# A nanobody against an Amphi-Trp domain protein

How does a binder grip a surface where oily and charged side chains sit side by side? This site on an Amphi-Trp domain-containing protein from Actinomycetota mixes the leucines, valines and alanine of a helix and nearby strands with arginines, lysine and acidic residues. Covering the oily groups pays, but covering a charge costs energy unless it finds a partner. Every structure and binding outcome here is computed, not measured.

The target: MSEKLFEHESEESMSREQAAARLRDLADALERQNKVRVQSSETDVVVDVPDHVGYEYEIEVKQGGKSEIEVKIFWK

The starting nanobody: QVQLQESGGGLEQPGGSLRLSCATSGVELDLLLVGWYRQAPGKQRELVATFTNLDSAEYADFVEGRFTISRDNAKNTVYLQMNGLRPEDTAVYYCHAAEYLLSPGTFTHYWGQGTQVTVSS

The predicted pose of the binder on its target:
């Protein structure tokens, strides 16, 4: 049983090319820094990202439903 | 909020040296990608030197080994040591910082007001 210390989520609709730009910025941040800051109207949290992380991906294609590409970066 | 204040510019002779400082505030220096740019009259702003990660930096070709970027996290300050100054180095030098915010997942860019470097002949 784990405790959730912090959670933040956001959802946007955008073009595939705009999504690619967002992913490039995230990749640049992870490559160059060991911290990620989340700042919103209700929160301002800095999360340390360790040198070694888990990487998981999934692609799901549905007929008549939501299809998605999911990438997770995780650590303990 | 992130604020950047440059200092250390001035008038120098060719072959001389200057050390520019960029004092950062509002955010830990470890959360920023900091670099130096310059703009000469009639030219576009151009990269001089920038950190590419915690331990590495890139330099523009025209630097030719004459300038060194460094940082002091305890003082929240980034430096540009400029040696072997030439008249073509005359420009306003700007500190630039990029801060990644996961919401919305983009970099925000900050600029200082600039410090004038003038190299006479």
């Amino acid at each position: 049983m784990s405790e959730k210390l912090f959670e933040h989520e956001s959802e946007e609709s955008m073009s595939r090319e705009q999504a690619a730009a967002r992913l490039r910025d995230l990749a640049d941040a992870l490559e160059r820094q060991n911290k990620v800051r989340v700042q919103s109207s209700e929160t301002d949290v800095v999360v340390d990202v360790p040198d070694h992380v888990g990487y998981e991906y999934e692609i799901e294609v549905k007929q008549g439903g939501k299809s998605e590409i999911e990438v997770k970066i995780f650590w303990k | 909020q992130v604020q950047l204040q440059e200092s250390g510019g001035g008038l120098e002779q060719p072959g001389g040296s200057l050390r520019l400082s960029c004092a950062t505030s509002g955010v830990e220096l470890d959360l920023l990608l900091v670099g130096w740019y310059r703009q000469a009259p009639g030219k576009q702003r151009e990269l001089v030197a920038t950190f590419t990660n915690l331990d590495s930096a890139e330099y523009a070709d025209f630097v030719e080994g004459r300038f060194t970027i460094s940082r002091d996290n305890a003082k929240n300050t980034v430096y540009l040591q400029m040696n072997g100054l030439r008249p073509e180095d005359t420009a306003v030098y700007y500190c630039h910082a990029a801060e990644y915010l996961l919401s919305p997942g983009t970099f925000t860019h900050y600029w200082g007001q600039g410090t004038q470097v003038t190299v006479s002949s």

Numbering runs sequentially along each chain, without an antibody scheme. Each mutant is compared with the working design, the best so far, whose binding loops are CDR1, CDR2 and CDR3.

## The helix face and the surrounding loops

Q: How does changing the binder's Tyr100 to Lys affect the predicted favourability of binding?

A: It drops sharply. In CDR3, Tyr100 lies against the target's Asp25, Leu26, Ala29 and Val36, whereas the lysine mutant cannot be placed reliably. A flexible, charged chain is probably a poor substitute for a ring on this largely nonpolar patch.

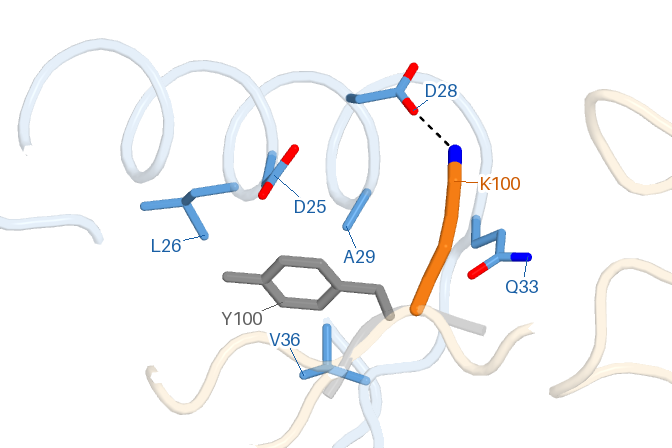
Tyr100 to Lys near the target's Asp25, Leu26, Ala29 and Val36, with the old side chain gray, the new one orange and target residues blue. Throughout, dashed lines are the polar contacts of just the one model drawn; a bond that most other predictions lack is treated as absent in the text.

Q: Compared with the working design, is the Ser56 to Thr mutant predicted to bind better?

A: No, it is on a par. Neither residue at this CDR2 position keeps a lasting contact with the target, so the extra methyl group seems to matter little. Ser56 stays.

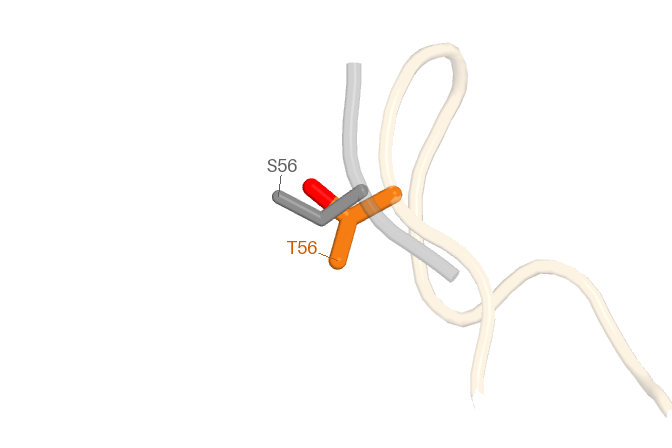
Ser56 to Thr, with no target residue near enough to draw.

Q: Does Leu31 to Thr improve complementarity with the target?

A: No, predicted binding is about unchanged. In CDR1, both residues rest against the target's Lys35 and Val46. The mutant adds a backbone hydrogen bond to Gln33, and the binder's Asp30 meets Lys35. These gains may merely offset the smaller nonpolar surface, and Leu31 stays.

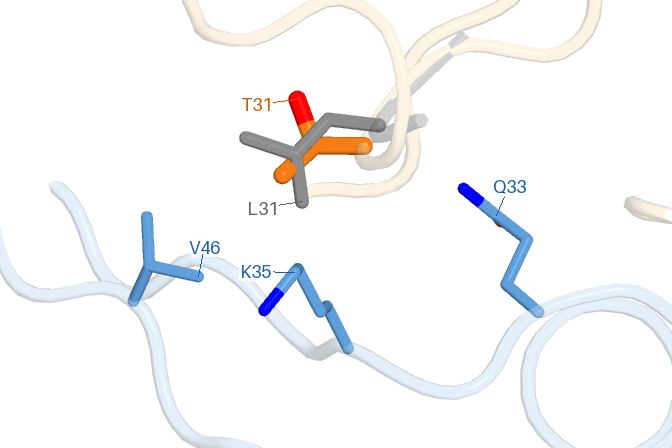
Leu31 to Thr beside the target's Gln33, Lys35 and Val46.

Q: What does Tyr100 to Val do to the predicted favourability of binding?

A: It falls steeply, and no dependable bound arrangement emerges. Valine is nonpolar but short, and probably cannot span the target's surface from Asp25 to Val36 as tyrosine does.

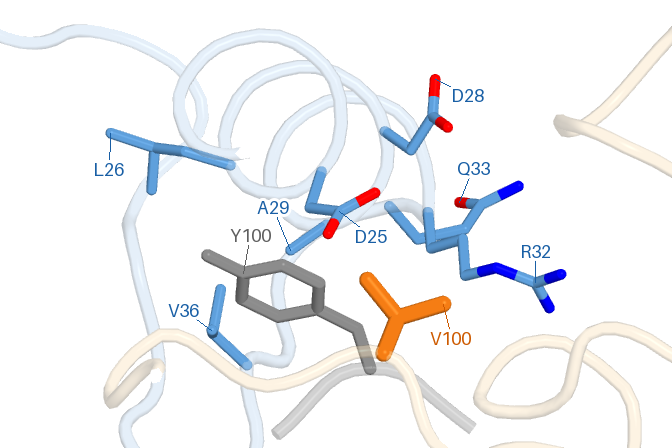
Tyr100 to Val near the target's Asp25, Leu26, Ala29 and Val36.

## The charged residues around the helix

Q: Is the Glu99 to Val mutant expected to bind better than the working design?

A: No, predicted binding declines. Glu99 in CDR3 forms a salt bridge with the target's Arg37, while valine makes no sustained contact. The binder's Thr106 also trades its contact with Arg22 for a hydrogen bond to Asp25. Leaving Arg37 without its polar partner is the likely cost.

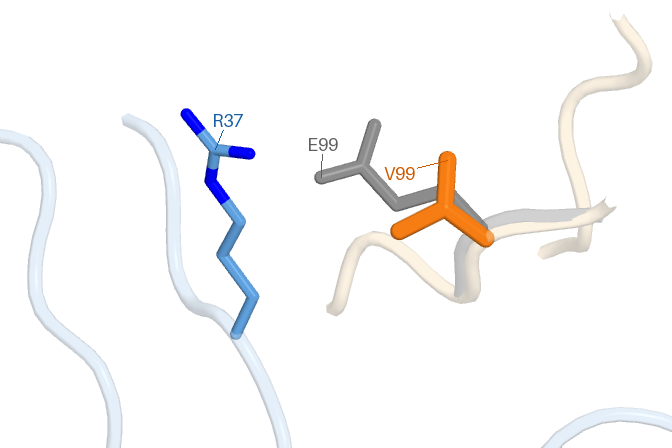
Glu99 to Val beside the target's Arg37.

Q: Does Leu54 to Arg make the interface more complementary?

A: Yes, predicted binding improves. Leu54 in CDR2 only grazes the target's Arg32 and Asn34, but the long, positive arginine reaches the target's Asp51 and forms a salt bridge. The binder's Thr50 and the backbone of Phe51 also gain hydrogen bonds to Arg32, suggesting that the whole loop settles in better. Arg54 joins the working design.

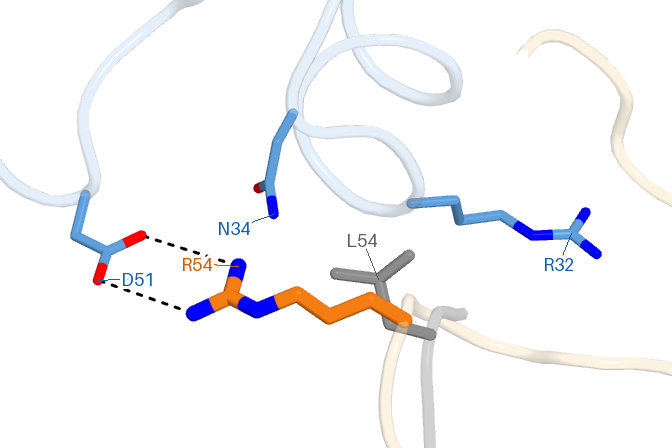
Leu54 to Arg with the target's Arg32, Asn34 and Asp51.

Q: How does the computed favourability of binding respond to Thr52 to Ser?

A: It is essentially unaffected. Thr52 in CDR2 only brushes the target's Glu31 and Arg32, and serine brushes Arg32. The lost methyl group apparently contributes little here, and Thr52 stays.

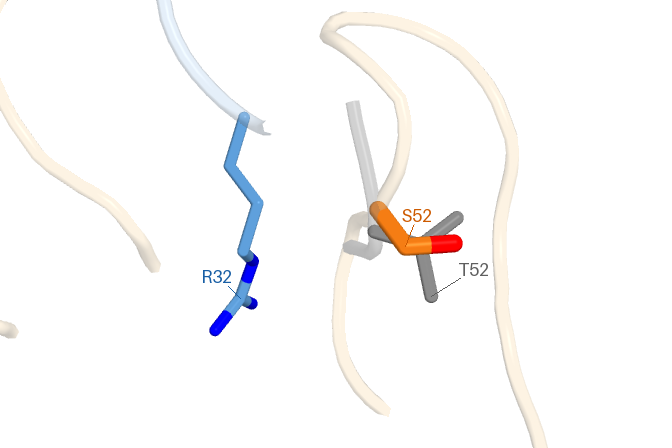
Thr52 to Ser beside the target's Arg32.

Q: Against the working design, does the Pro104 to Ile mutant show better predicted binding?

A: Yes, it does. Both residues hydrogen-bond through their backbone to the target's Arg22, so the differences lie elsewhere in CDR3. The binder's Ser103 leaves the target's His8 and bonds to the backbone of Gln39, while Thr106 leaves Arg22 and bonds to Asp25. Removing proline's ring may free the loop to sit better. Ile104 is carried forward.

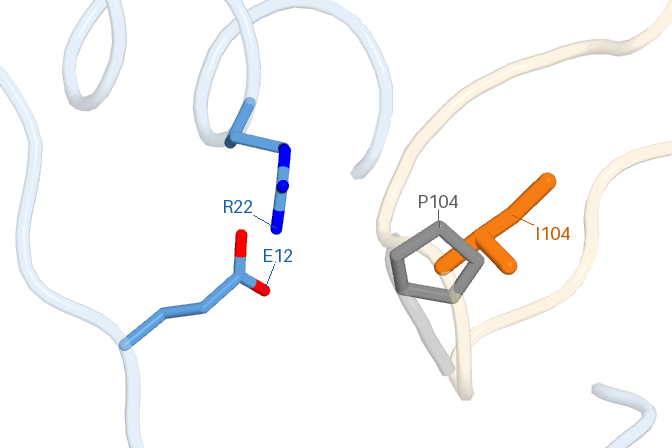
Pro104 to Ile near the target's Glu12 and Arg22.

Q: Does Glu99 to His improve the fit to the target?

A: Yes, modelled binding improves. The salt bridge to the target's Arg37 gives way to a hydrogen bond, and histidine also lies against that arginine. A flat, polar ring may suit it better than charge alone.

Other loops shift too. The binder's Thr52 settles against Arg32, and the Asn53 backbone bonds to Arg32 and Asn34. Backbone bonds from Phe51 and Thr52 to Arg32, and from Leu31 to Gln33, are lost. His99 joins Arg54 and Ile104 in the working design.

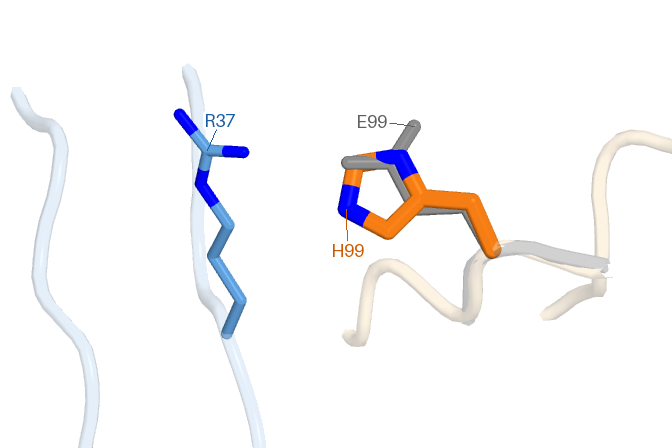
Glu99 to His beside the target's Arg37.

## CDR3 and CDR1 along the helix and strand

Q: How is the predicted favourability of binding affected by Tyr100 to Trp?

A: It goes down a long way. Tyr100 now covers the target's Asp25, Leu26 and Ala29, but the tryptophan mutant has no trustworthy placement. Being aromatic is evidently not enough: the double ring may be too bulky, or tyrosine's hydroxyl may matter.

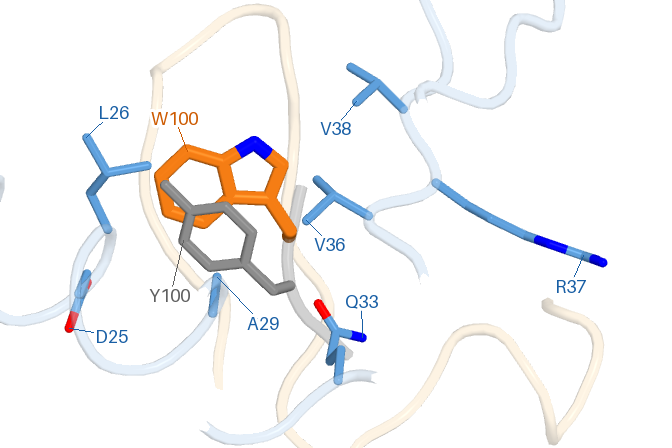
Tyr100 to Trp near the target's Asp25, Leu26, Ala29 and Val36.

Q: Does the His99 to Arg mutant outdo the working design in predicted binding?

A: No, it is far worse. Arginine still lies against the target's Arg37, but the hydrogen bond is gone and positive charges now sit close together, which probably explains the drop. The binder's Tyr100 gains contact with Val36, while its CDR2 loses contacts with Arg32 and Asn34.

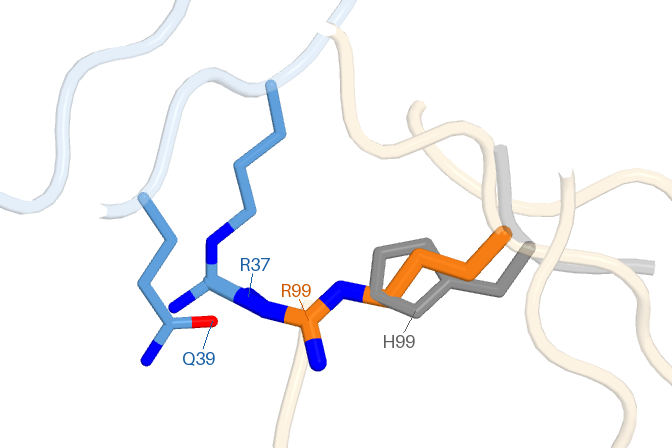
His99 to Arg with the target's Arg37 and Gln39.

Q: Does Asp30 to Gln improve complementarity at the interface?

A: No, predicted binding worsens greatly. Asp30 in CDR1 rests against the target's Lys35, which glutamine scarcely reaches. The binder's Asn53 loses its bond to Asn34, though Phe107 gains a backbone bond to Asp25. A negative charge near the lysine plausibly helps even without a salt bridge.

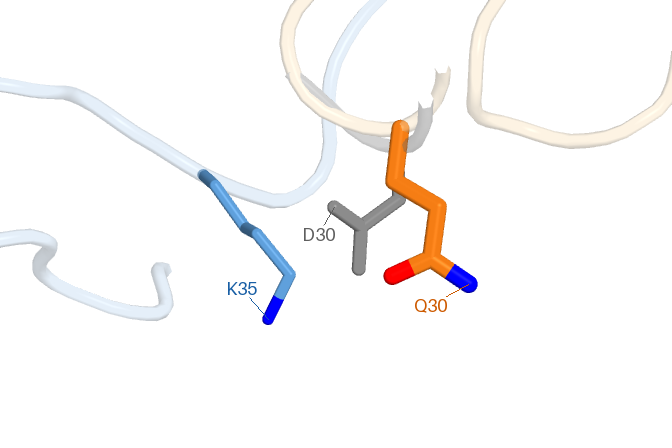
Asp30 to Gln beside the target's Lys35.

## CDR2 and the end of the helix

Q: What happens to the computed favourability of binding with Ala57 to Thr?

A: It goes down. Neither residue holds a contact with the target, so any effect is presumably indirect. The binder's Thr50, Thr52 and Asn53 lose their existing contacts with the target's Arg32, while backbone bonds appear from Phe51 and Thr52 to Arg32 and from Leu31 to Gln33. The branched side chain may nudge CDR2 out of position.

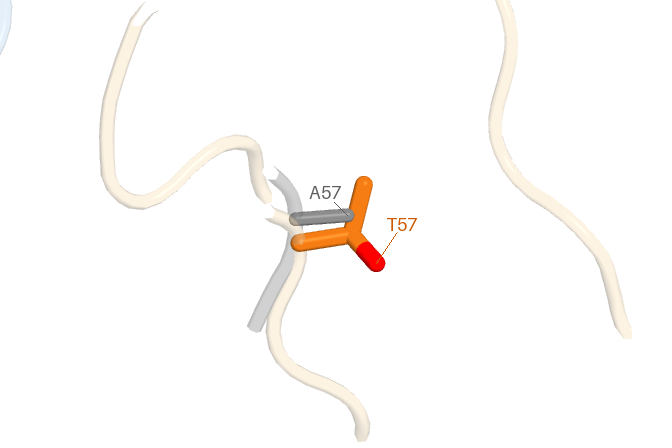
Ala57 to Thr, with no target residue close enough to show.

Q: Compared with the working design, is the Thr52 to Arg mutant expected to bind better?

A: No, it is about level. Thr52 lies against the target's Arg32. Arginine forms a salt bridge with Glu31 but brings its charge close to Arg32. The binder's Leu31 and Phe51 gain backbone bonds, while Asn53 loses its own and Arg54 leaves Arg32. Gains and losses appear to cancel, and Thr52 stays.

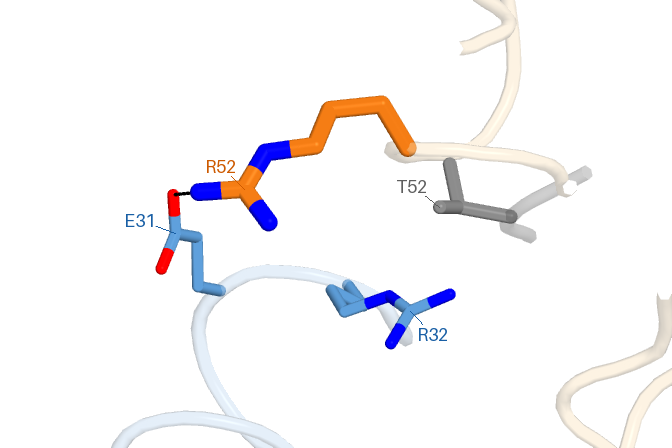
Thr52 to Arg beside the target's Glu31 and Arg32, with the old binder laid onto the new pose.

Q: Does Thr50 to Ser give a closer fit to the target?

A: No, predicted binding worsens. Thr50 hydrogen-bonds to the target's Arg32, whereas serine only skims it. The binder's Asn53 loses its bond to Asn34 and Arg54 lifts off Arg32 and Gln33, though Leu31 gains a bond to Gln33. Both residues carry a hydroxyl, so threonine's methyl group may help to aim it.

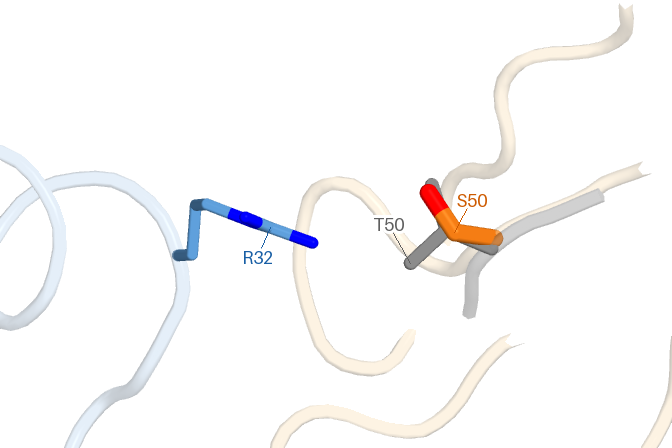
Thr50 to Ser beside the target's Arg32.

## CDR3 between helix and strand

Q: With Arg54, His99 and Ile104 in place, how does Tyr100 to Val affect the predicted favourability of binding?

A: It falls sharply again. Tyrosine's hold on the target's Asp25, Leu26 and Ala29 gives way to a complex that cannot be modelled with any certainty. The changes elsewhere apparently cannot make up for the missing ring.

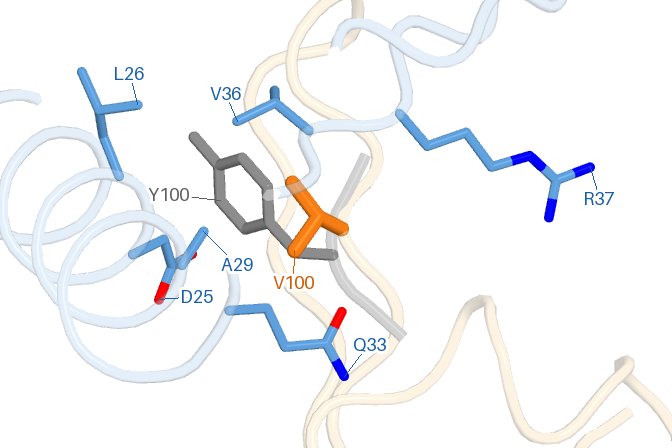
Tyr100 to Val near the target's Asp25, Leu26, Ala29 and Val36.

Q: Is the Ser103 to Thr mutant predicted to bind better than the working design?

A: No, it binds less well in the model. Both residues touch the target's Val38 and hydrogen-bond to the backbone of Gln39. Threonine also presses against His8 and Gln39, and the binder's Phe107 gains a backbone bond to Asp25. These added contacts do not explain the decline.

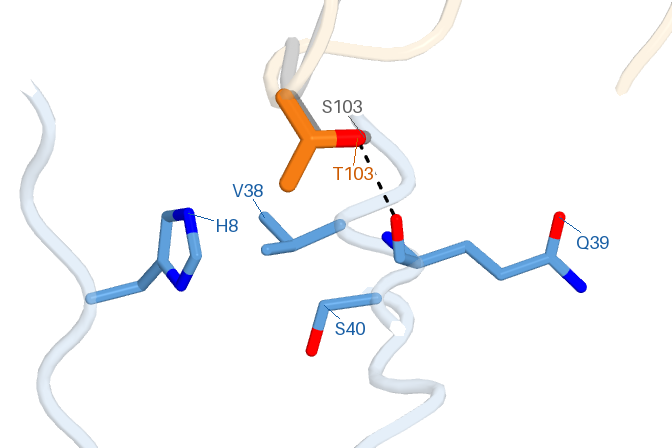
Ser103 to Thr among the target's His8, Val38, Gln39 and Ser40.

## What this target wants from a binder

The best design carries Leu54 to Arg, Glu99 to His and Pro104 to Ile. It is predicted to bind far better than the starting nanobody, with a confidently modelled interface.

Its sequence: QVQLQESGGGLEQPGGSLRLSCATSGVELDLLLVGWYRQAPGKQRELVATFTNRDSAEYADFVEGRFTISRDNAKNTVYLQMNGLRPEDTAVYYCHAAHYLLSIGTFTHYWGQGTQVTVSS

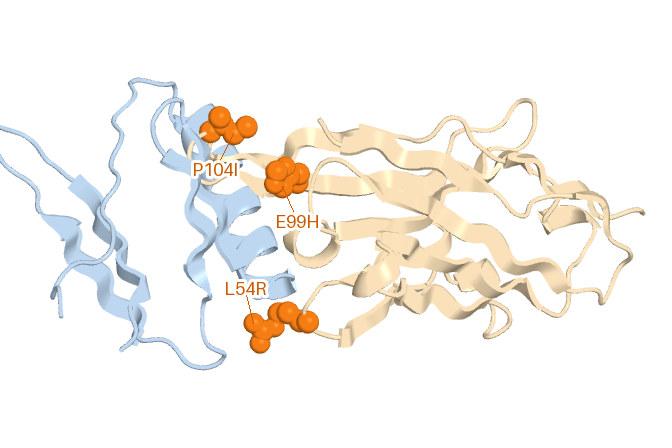
The whole final complex, with the target pale blue, the binder pale orange and side chains that differ from the start as orange spheres.

In CDR3, the predictions favor tyrosine at 100, covering the target's Asp25, Leu26 and Ala29. Position 99 does best with histidine, which both bonds to and lies against Arg37. Serine is preferred at 103, and isoleucine over proline at 104. Leu101, Leu102 and Phe107 supply nonpolar contact, and Leu102 pairs backbones with Arg37, though these positions are untested.

In CDR2, they favor threonine at 50 to bond with the target's Arg32, arginine at 54 to reach Asp51, and alanine over threonine at 57. In CDR1, they favor aspartate at 30, beside Lys35. Binder positions 31, 52 and 56 tolerate the changes tried.

The predictions argue most strongly against replacing Tyr100 with lysine, valine or tryptophan, setting an arginine against the target's Arg37, and swapping Asp30 for glutamine. They also caution against valuing a new contact in isolation, since an added salt bridge or methyl group can leave the whole interface no better.